# Substitutions in a minibinder against a cupin barrel

The target is a cupin 2 barrel domain-containing protein, built largely of β-strands. The site spans its N-terminal strand, a neighbouring sheet face and several loops.

Target sequence: MIVSIEIEPGNYLPSHWDSNEELLVVTGGRVTATIDDETVDLHAGQCAVVPEIEPHELRNDGDETASIIGFFPGTELTATFDDVLQPFGTAEVTLGSAPAEDRQERTD

The starting design is a 93-residue minibinder: QKKPSVTIPVFDEYGLIEVAELYPISKNNFYIVIKKKDEKIEDPDDLPDDLEGRIIKPFIYALRKKLSLREALKILKKKGIEFVRVKGRYYLN

Predicted starting complex, target first:
Amino acid sequence: MIVSIEIEPGNYLPSHWDSNEELLVVTGGRVTATIDDETVDLHAGQCAVVPEIEPHELRNDGDETASIIGFFPGTELTATFDDVLQPFGTAEVTLGSAPAEDRQERTD
Amino acid sequence: QKKPSVTIPVFDEYGLIEVAELYPISKNNFYIVIKKKDEKIEDPDDLPDDLEGRIIKPFIYALRKKLSLREALKILKKKGIEFVRVKGRYYLN
């Protein structure tokens, strides 16, 4: 599964951990990655591997949109954020081609 | 909440399946919207040029061939992508 992550200047993807290891490739701008308690600066053309269950945050302290490509082996990813997300107050987000459950598709 | 602070298009081996959007409310407090998509990619060589510089095309081929993370890293090295060492793990330079 592939995610294309676009972070606006002065913004960040808040701290979370994933159900699989992730290859992150910076394709534009720069991003400061905090992986567990280590911080690394990544520019376009650089990449890092984030182990599964390892908390990480991606911050764009630059003046342009940061563009990152994430590669996950497999077809489904569950991200668990340190803080709950609105509107439902849940910390888990599942992305990918999971089989449809008996519930309705969520759109909000 | 005029535009998202983080936008995340999601692809499987068949194409674009979702777009996640984060909107800041306050520090560490975000509103998330997940938009379902069904935009198939028959031939990754047909992707718009703006996606080619983001390396999505090689990763779609990697997914279709069920390549491991290590095999995907080899493709990136051939494309001149540098790797950064974090916490003692191998990252190709």

All structures and binding outcomes here are computed, and none is measured. Each mutant is compared with its parent, the best design up to that point.

## The binder's strands

Relative to the parent, glycine in place of Pro9 leaves the predicted association unchanged. This first-strand position stops packing against target Ser4 but keeps its backbone hydrogen bonding there, suggesting that strand pairing matters more than the ring. Proline stays.

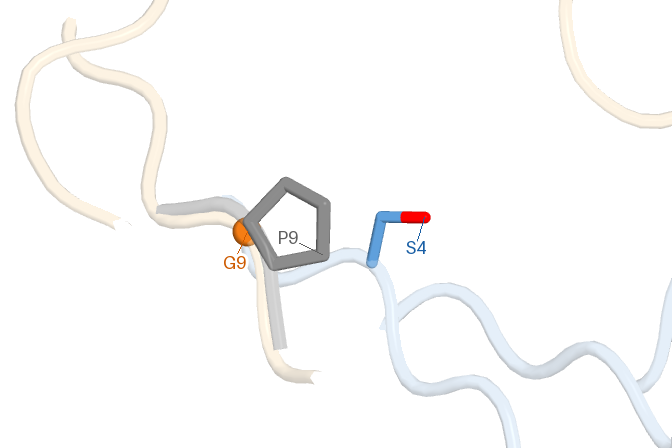
Glycine in place of Pro9 beside target Ser4, with the old side chain gray, the new one orange and target residues blue. Only one of the repeated predictions is pictured each time, with dashes for its possible hydrogen bonds; the discussion ignores those that don't recur across predictions.

The mutant with arginine in place of Val33 is a predicted equal of the parent. The third-strand valine only grazes target Thr107 and Asp108, and arginine finds no lasting partner, so little is lost or gained. Valine stays.

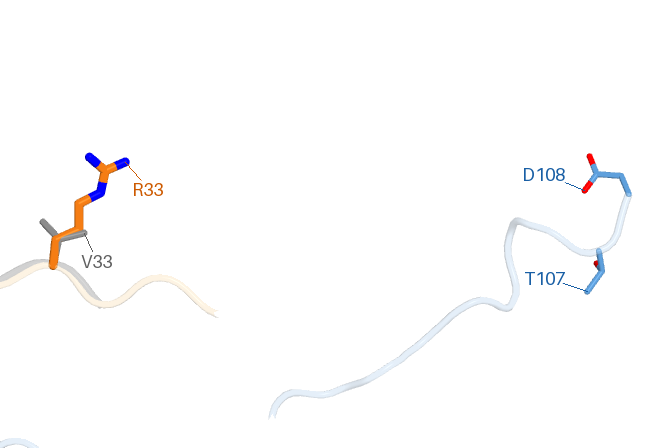
Arginine in place of Val33, with target Thr107 and Asp108.

With tryptophan in place of Phe30, the binder is expected to hold about as tightly as the parent. Either ring, on the third strand, rests against target Tyr12 and Pro14 while the backbone pairs with target Gln86. The larger ring adds no partner, and binder Leu22 and Asn28 lose contacts. Phenylalanine stays.

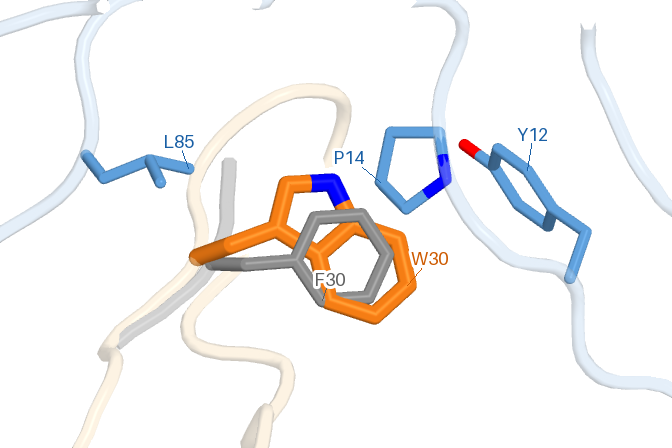
Tryptophan in place of Phe30, with target Tyr12, Pro14 and Leu85.

Arginine in place of Pro24 strengthens the predicted association. The second-strand proline has no steady partner, whereas arginine hydrogen-bonds to target Asn11 and lies against target Tyr12. Its length and polar tip probably let it bridge a previously unused gap. This mutant becomes the parent.

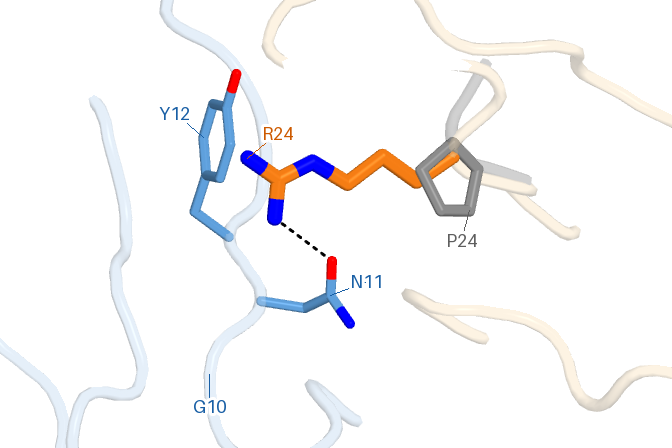
Arginine in place of Pro24, with target Gly10, Asn11 and Tyr12.

The mutant with glycine in place of Leu22 is a weaker predicted binder than the parent. Leucine reaches from the second strand to target Pro14, which glycine cannot do, and binder Asn28 and Phe30 lose contacts with target Tyr12. The leucine seems to support this whole patch, and it is retained.

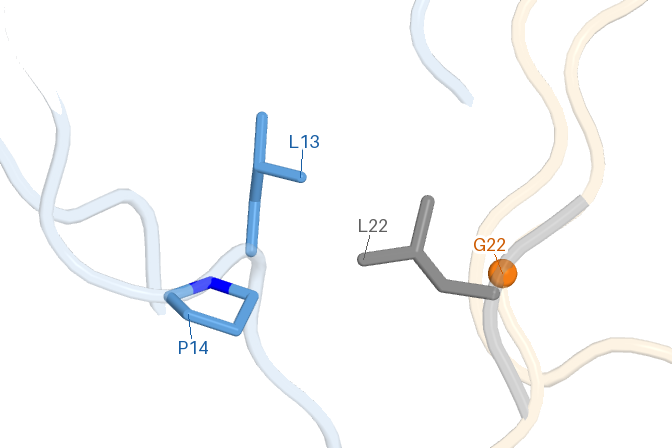
Glycine in place of Leu22, with target Leu13 and Pro14.

With tryptophan in place of Ile8, tyrosine in place of Val10 and glutamine in place of Lys36, the modelled hold is far looser. On the first strand, position 8 trades target Val3 for Leu13, and position 10 trades target Met1 for Leu95. On the third, glutamine loses lysine's contact with target Ala100. Two large rings may crowd the strand pairing, but no substitution is isolated. All are dropped.

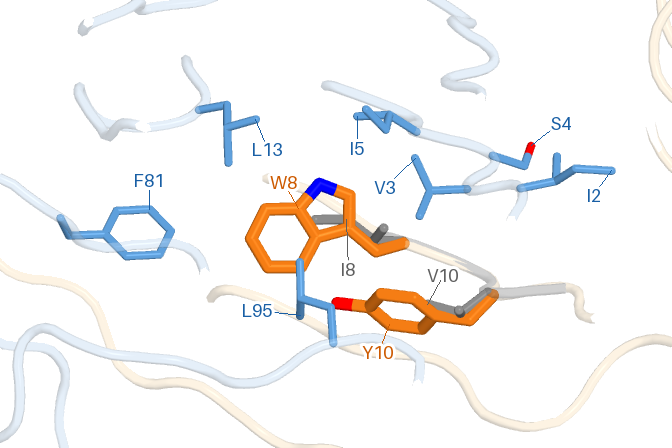
Tryptophan in place of Ile8 and tyrosine in place of Val10, with target Ile2 to Ile5, Leu13, Phe81 and Leu95.

## The helices and their surroundings

Histidine in place of Leu69 weakens the predicted association. Leucine, on the second helix, nestles among target Glu21, Glu22, Leu23, Val49 and Pro73. Histidine hydrogen-bonds to Glu21 and touches Phe71 but leaves Glu22, Val49 and Pro73. The polar bond apparently does not repay the lost packing, so leucine stays.

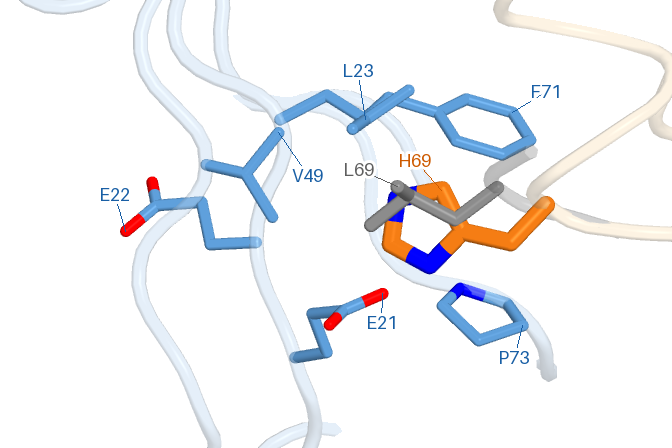
Histidine in place of Leu69, with target Glu21, Glu22, Leu23, Val49, Phe71 and Pro73.

The mutant with glycine in place of Leu76 is also computed to bind more weakly than the parent. Leucine covers target Leu23 and Cys47 from the second helix, while glycine makes no steady contact. It probably leaves a hollow and may loosen the helix, so it is discarded.

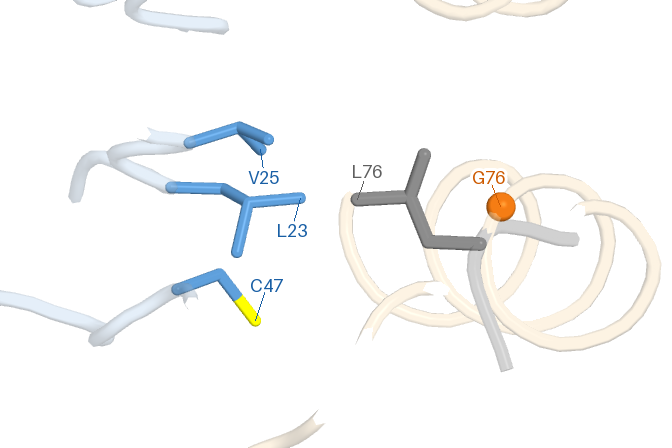
Glycine in place of Leu76, with target Leu23, Val25 and Cys47.

With glutamate in place of Ala20, methionine in place of Lys36 and tyrosine in place of Phe59, the predicted hold is far looser. In the parent, Ala20 skims target Leu95, Lys36 meets target Ala100, and Phe59, on the first helix, sits among target Ile2, Leu23, Val25, Ile69 and Phe71. The mutant cannot be placed reliably on the target, so its contacts offer no explanation. The parent stands.

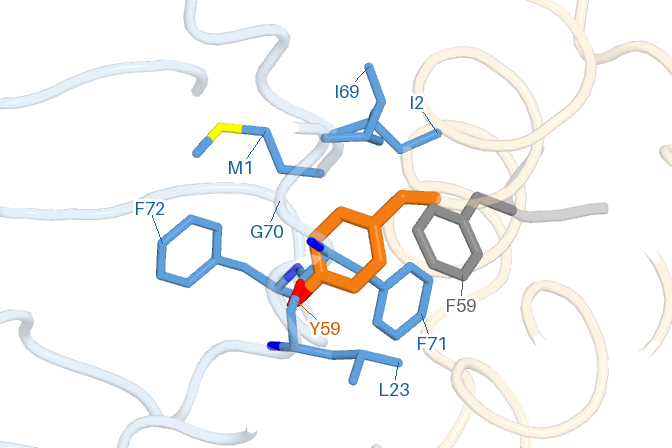
Tyrosine in place of Phe59, with the mutant laid onto the parent's pose beside target Met1, Ile2, Leu23 and Ile69 to Phe72.

## The flanks of the interface

Isoleucine in place of Ala20 strengthens the predicted association. Where alanine hardly reaches target Leu95 from the second strand, isoleucine packs against it, and binder Ser5 gains a hydrogen bond to target Asn11. A larger hydrocarbon side chain plausibly fills space beside the leucine. This mutant is the new parent.

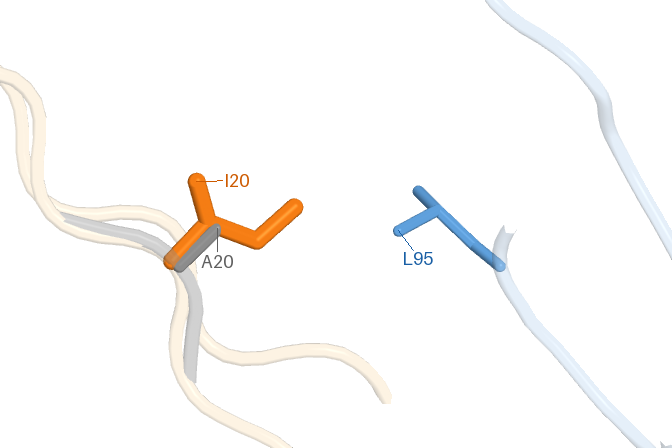
Isoleucine in place of Ala20, with target Leu95.

The mutant with leucine in place of Ile55, arginine in place of Ile81 and tryptophan in place of Tyr90 is a weaker predicted binder. On the first helix, position 55 keeps target Thr27 but loses Val25 and Ile69. In the C-terminal loop, arginine gives up isoleucine's packing along target Gly45 to Cys47, while tryptophan gains backbone bonding to target Val49. Lost packing may dominate, though the effects cannot be separated. None is kept.

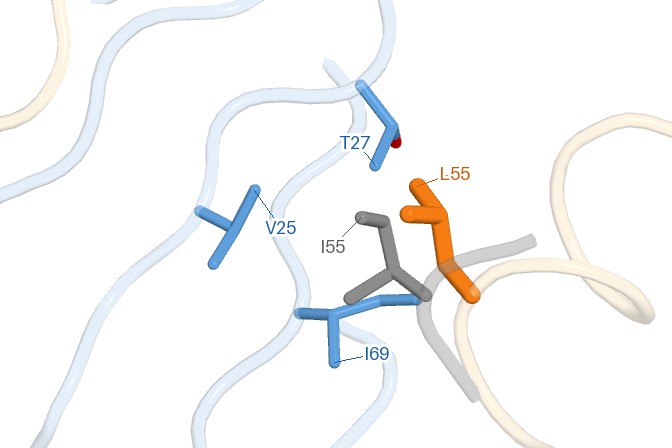
Leucine in place of Ile55, with target Val25, Thr27 and Ile69.

With methionine in place of Asn28, phenylalanine in place of Leu76 and histidine in place of Gly88, the binder is expected to hold more loosely. Loop position 28 loses its hydrogen bond to target Tyr12. Position 76 keeps target Leu23 but exchanges Val25 and Cys47 for Phe71, and position 88 still only brushes target Glu38. Either of the first two changes could be responsible, and the set is dropped.

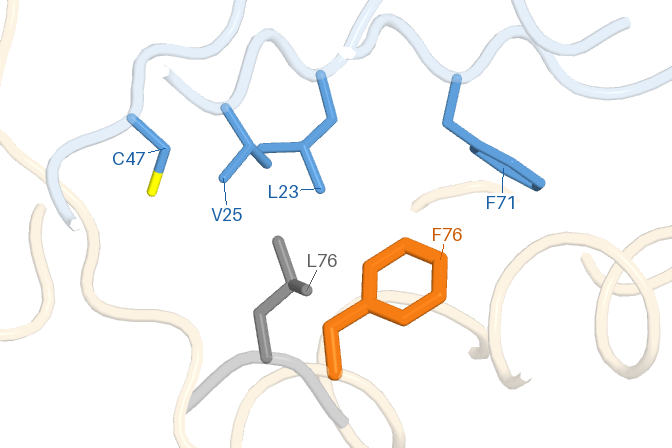
Phenylalanine in place of Leu76, with target Leu23, Val25, Cys47 and Phe71.

## Strand pairing and the first helix

Glycine in place of Pro9, now on the current parent, again leaves the predicted association unaltered. Backbone bonding to target Ser4 survives the loss of the ring, although binder Val10 slips off target Val3. Proline remains.

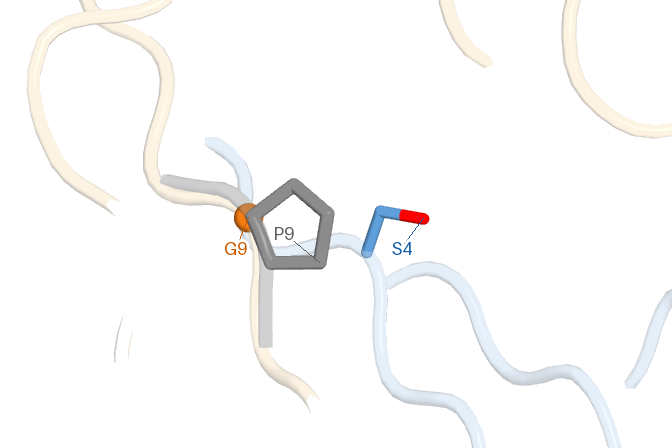
Glycine in place of Pro9, with target Ser4.

The mutant with asparagine in place of Phe30, glutamate in place of Tyr31 and proline in place of Ile32 is a weaker predicted binder. This third-strand stretch loses its packing on target Tyr12, Pro14 and Val93, and most of that on Gln86 and Pro87. Proline, lacking an amide hydrogen, also loses backbone pairing with Gln86. The losses probably act together, and the parent stands.

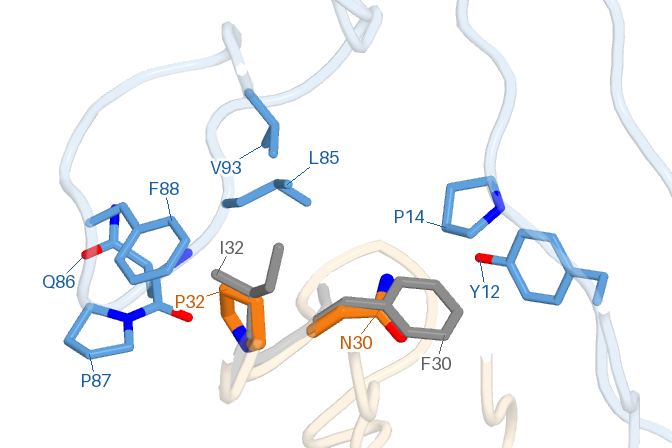
Proline in place of Ile32 and asparagine in place of Phe30, with target Tyr12, Pro14, Leu85 to Phe88 and Val93.

With tyrosine alone in place of Phe59, the modelled hold is far looser than the parent's. The ring keeps target Ile2 and Phe71 but loses Leu23, Val25 and Ile69. This hydrophobic pocket seems to have neither room nor a partner for a hydroxyl, which could also account for the earlier mutant carrying Tyr59. Phenylalanine stays.

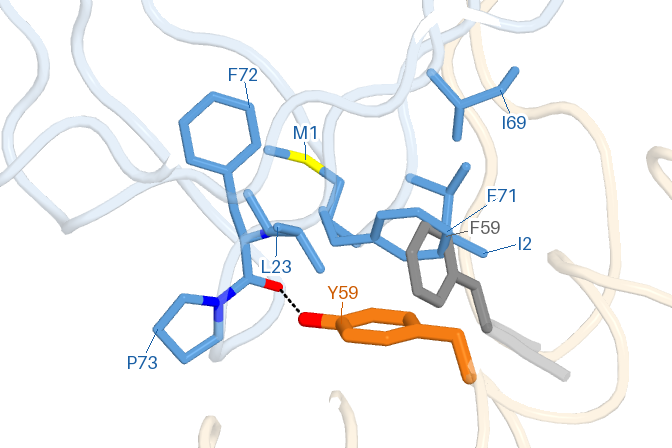
Tyrosine in place of Phe59, with target Met1, Ile2, Leu23, Ile69 and Phe71 to Pro73.

## Around the target's sheet and outer loops

Together, isoleucine in place of Pro58, valine in place of Ala72 and leucine in place of Phe83 strengthen the predicted association. Position 58 has no steady target contact either way, though removing proline may steady the first helix. Valine, on the second helix, adds target Leu23 to the existing Phe71 contact. Loop residue Leu83 keeps target Cys47 and Ala48 but releases Val49. Credit cannot be divided, and all three pass into the new parent.

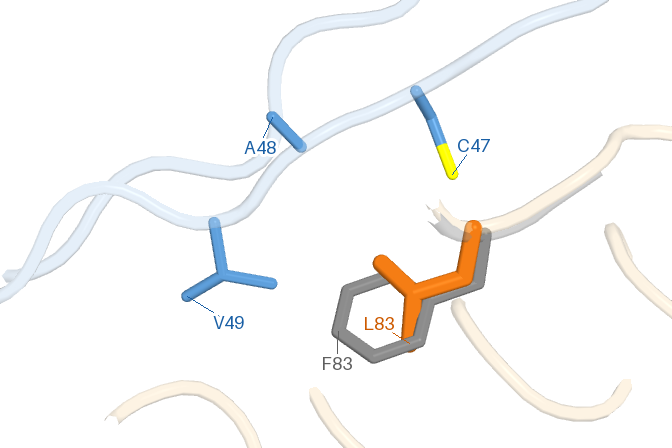
Leucine in place of Phe83, with target Cys47, Ala48 and Val49.

The mutant with alanine in place of Glu18 is a predicted equal of the parent. This second-strand position loses its hydrogen bond to the backbone of target Gly96 and only skims target Leu95. The bond appears dispensable, but removing it brings no gain, so glutamate stays.

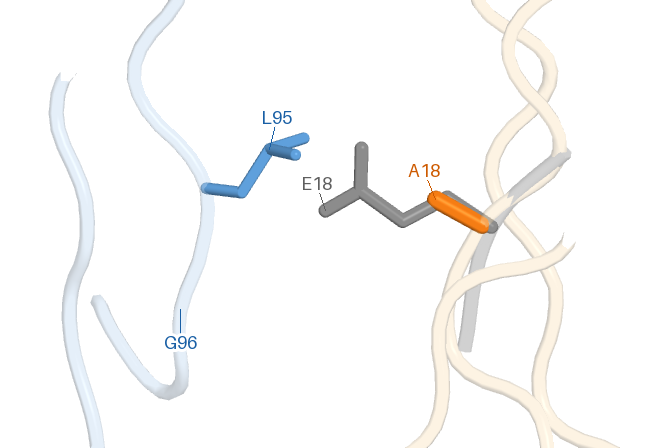
Alanine in place of Glu18, with target Leu95 and Gly96.

With glycine in place of Pro9, lysine in place of Glu82 and tyrosine in place of Arg89, the expected hold is about as tight as the parent's. Backbone bonds persist from position 9 to target Ser4 and from position 82 to target Gly45 and Cys47. Position 82 loses its contacts with target Gln46, and position 89 its packing on target Pro51 and salt bridge to target Glu54. These loop side chains seem to contribute little, and the parent is kept.

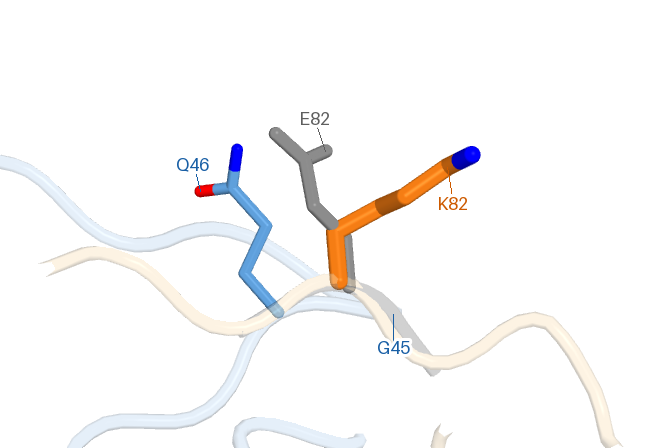
Lysine in place of Glu82, with target Gly45 and Gln46.

## The resulting interface

The best design carries Ile20, Arg24, Ile58, Val72 and Leu83. It has a confidently modelled interface and is predicted to bind far better than the starting design.

Final sequence: QKKPSVTIPVFDEYGLIEVIELYRISKNNFYIVIKKKDEKIEDPDDLPDDLEGRIIKIFIYALRKKLSLREVLKILKKKGIELVRVKGRYYLN

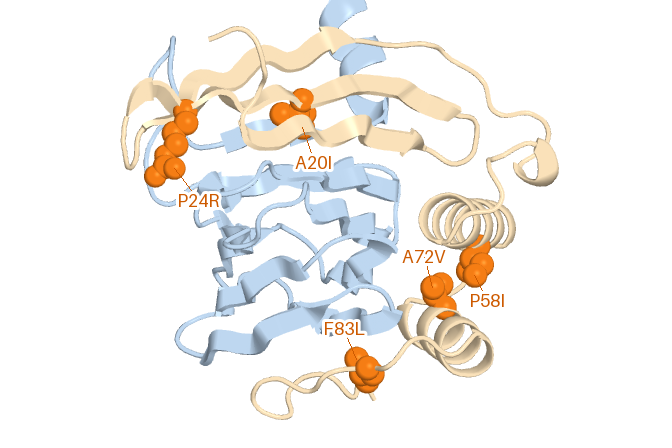
The final complex, with the target pale blue, the binder pale orange and side chains that differ from the start as orange spheres.

The predictions favor a hydrophobic centre flanked by backbone pairing. On the target's sheet face, around Leu23, Ile69 and Phe71, they favor phenylalanine at binder position 59 and leucines at 69 and 76. Val72 and Leu83 fit there too, though their benefit is seen only jointly with Ile58. Binder backbone pairs with the target's N-terminal strand, with target Gly45 and Cys47, and with target Gln86.

On the flank, they favor isoleucine at binder position 20 against target Leu95, leucine at 22 against target Pro14, arginine at 24 reaching target Asn11 and Tyr12, and an aromatic ring at 30. Binder positions 9, 18, 33, 82 and 89 tolerate the substitutions tried.

The clearest things to avoid are tyrosine at binder position 59, histidine at 69, and glycine at 22 or 76. On evidence from combined substitutions only, the predictions also disfavor bulky rings at 8 and 10, and polar residues or proline across 30 to 32.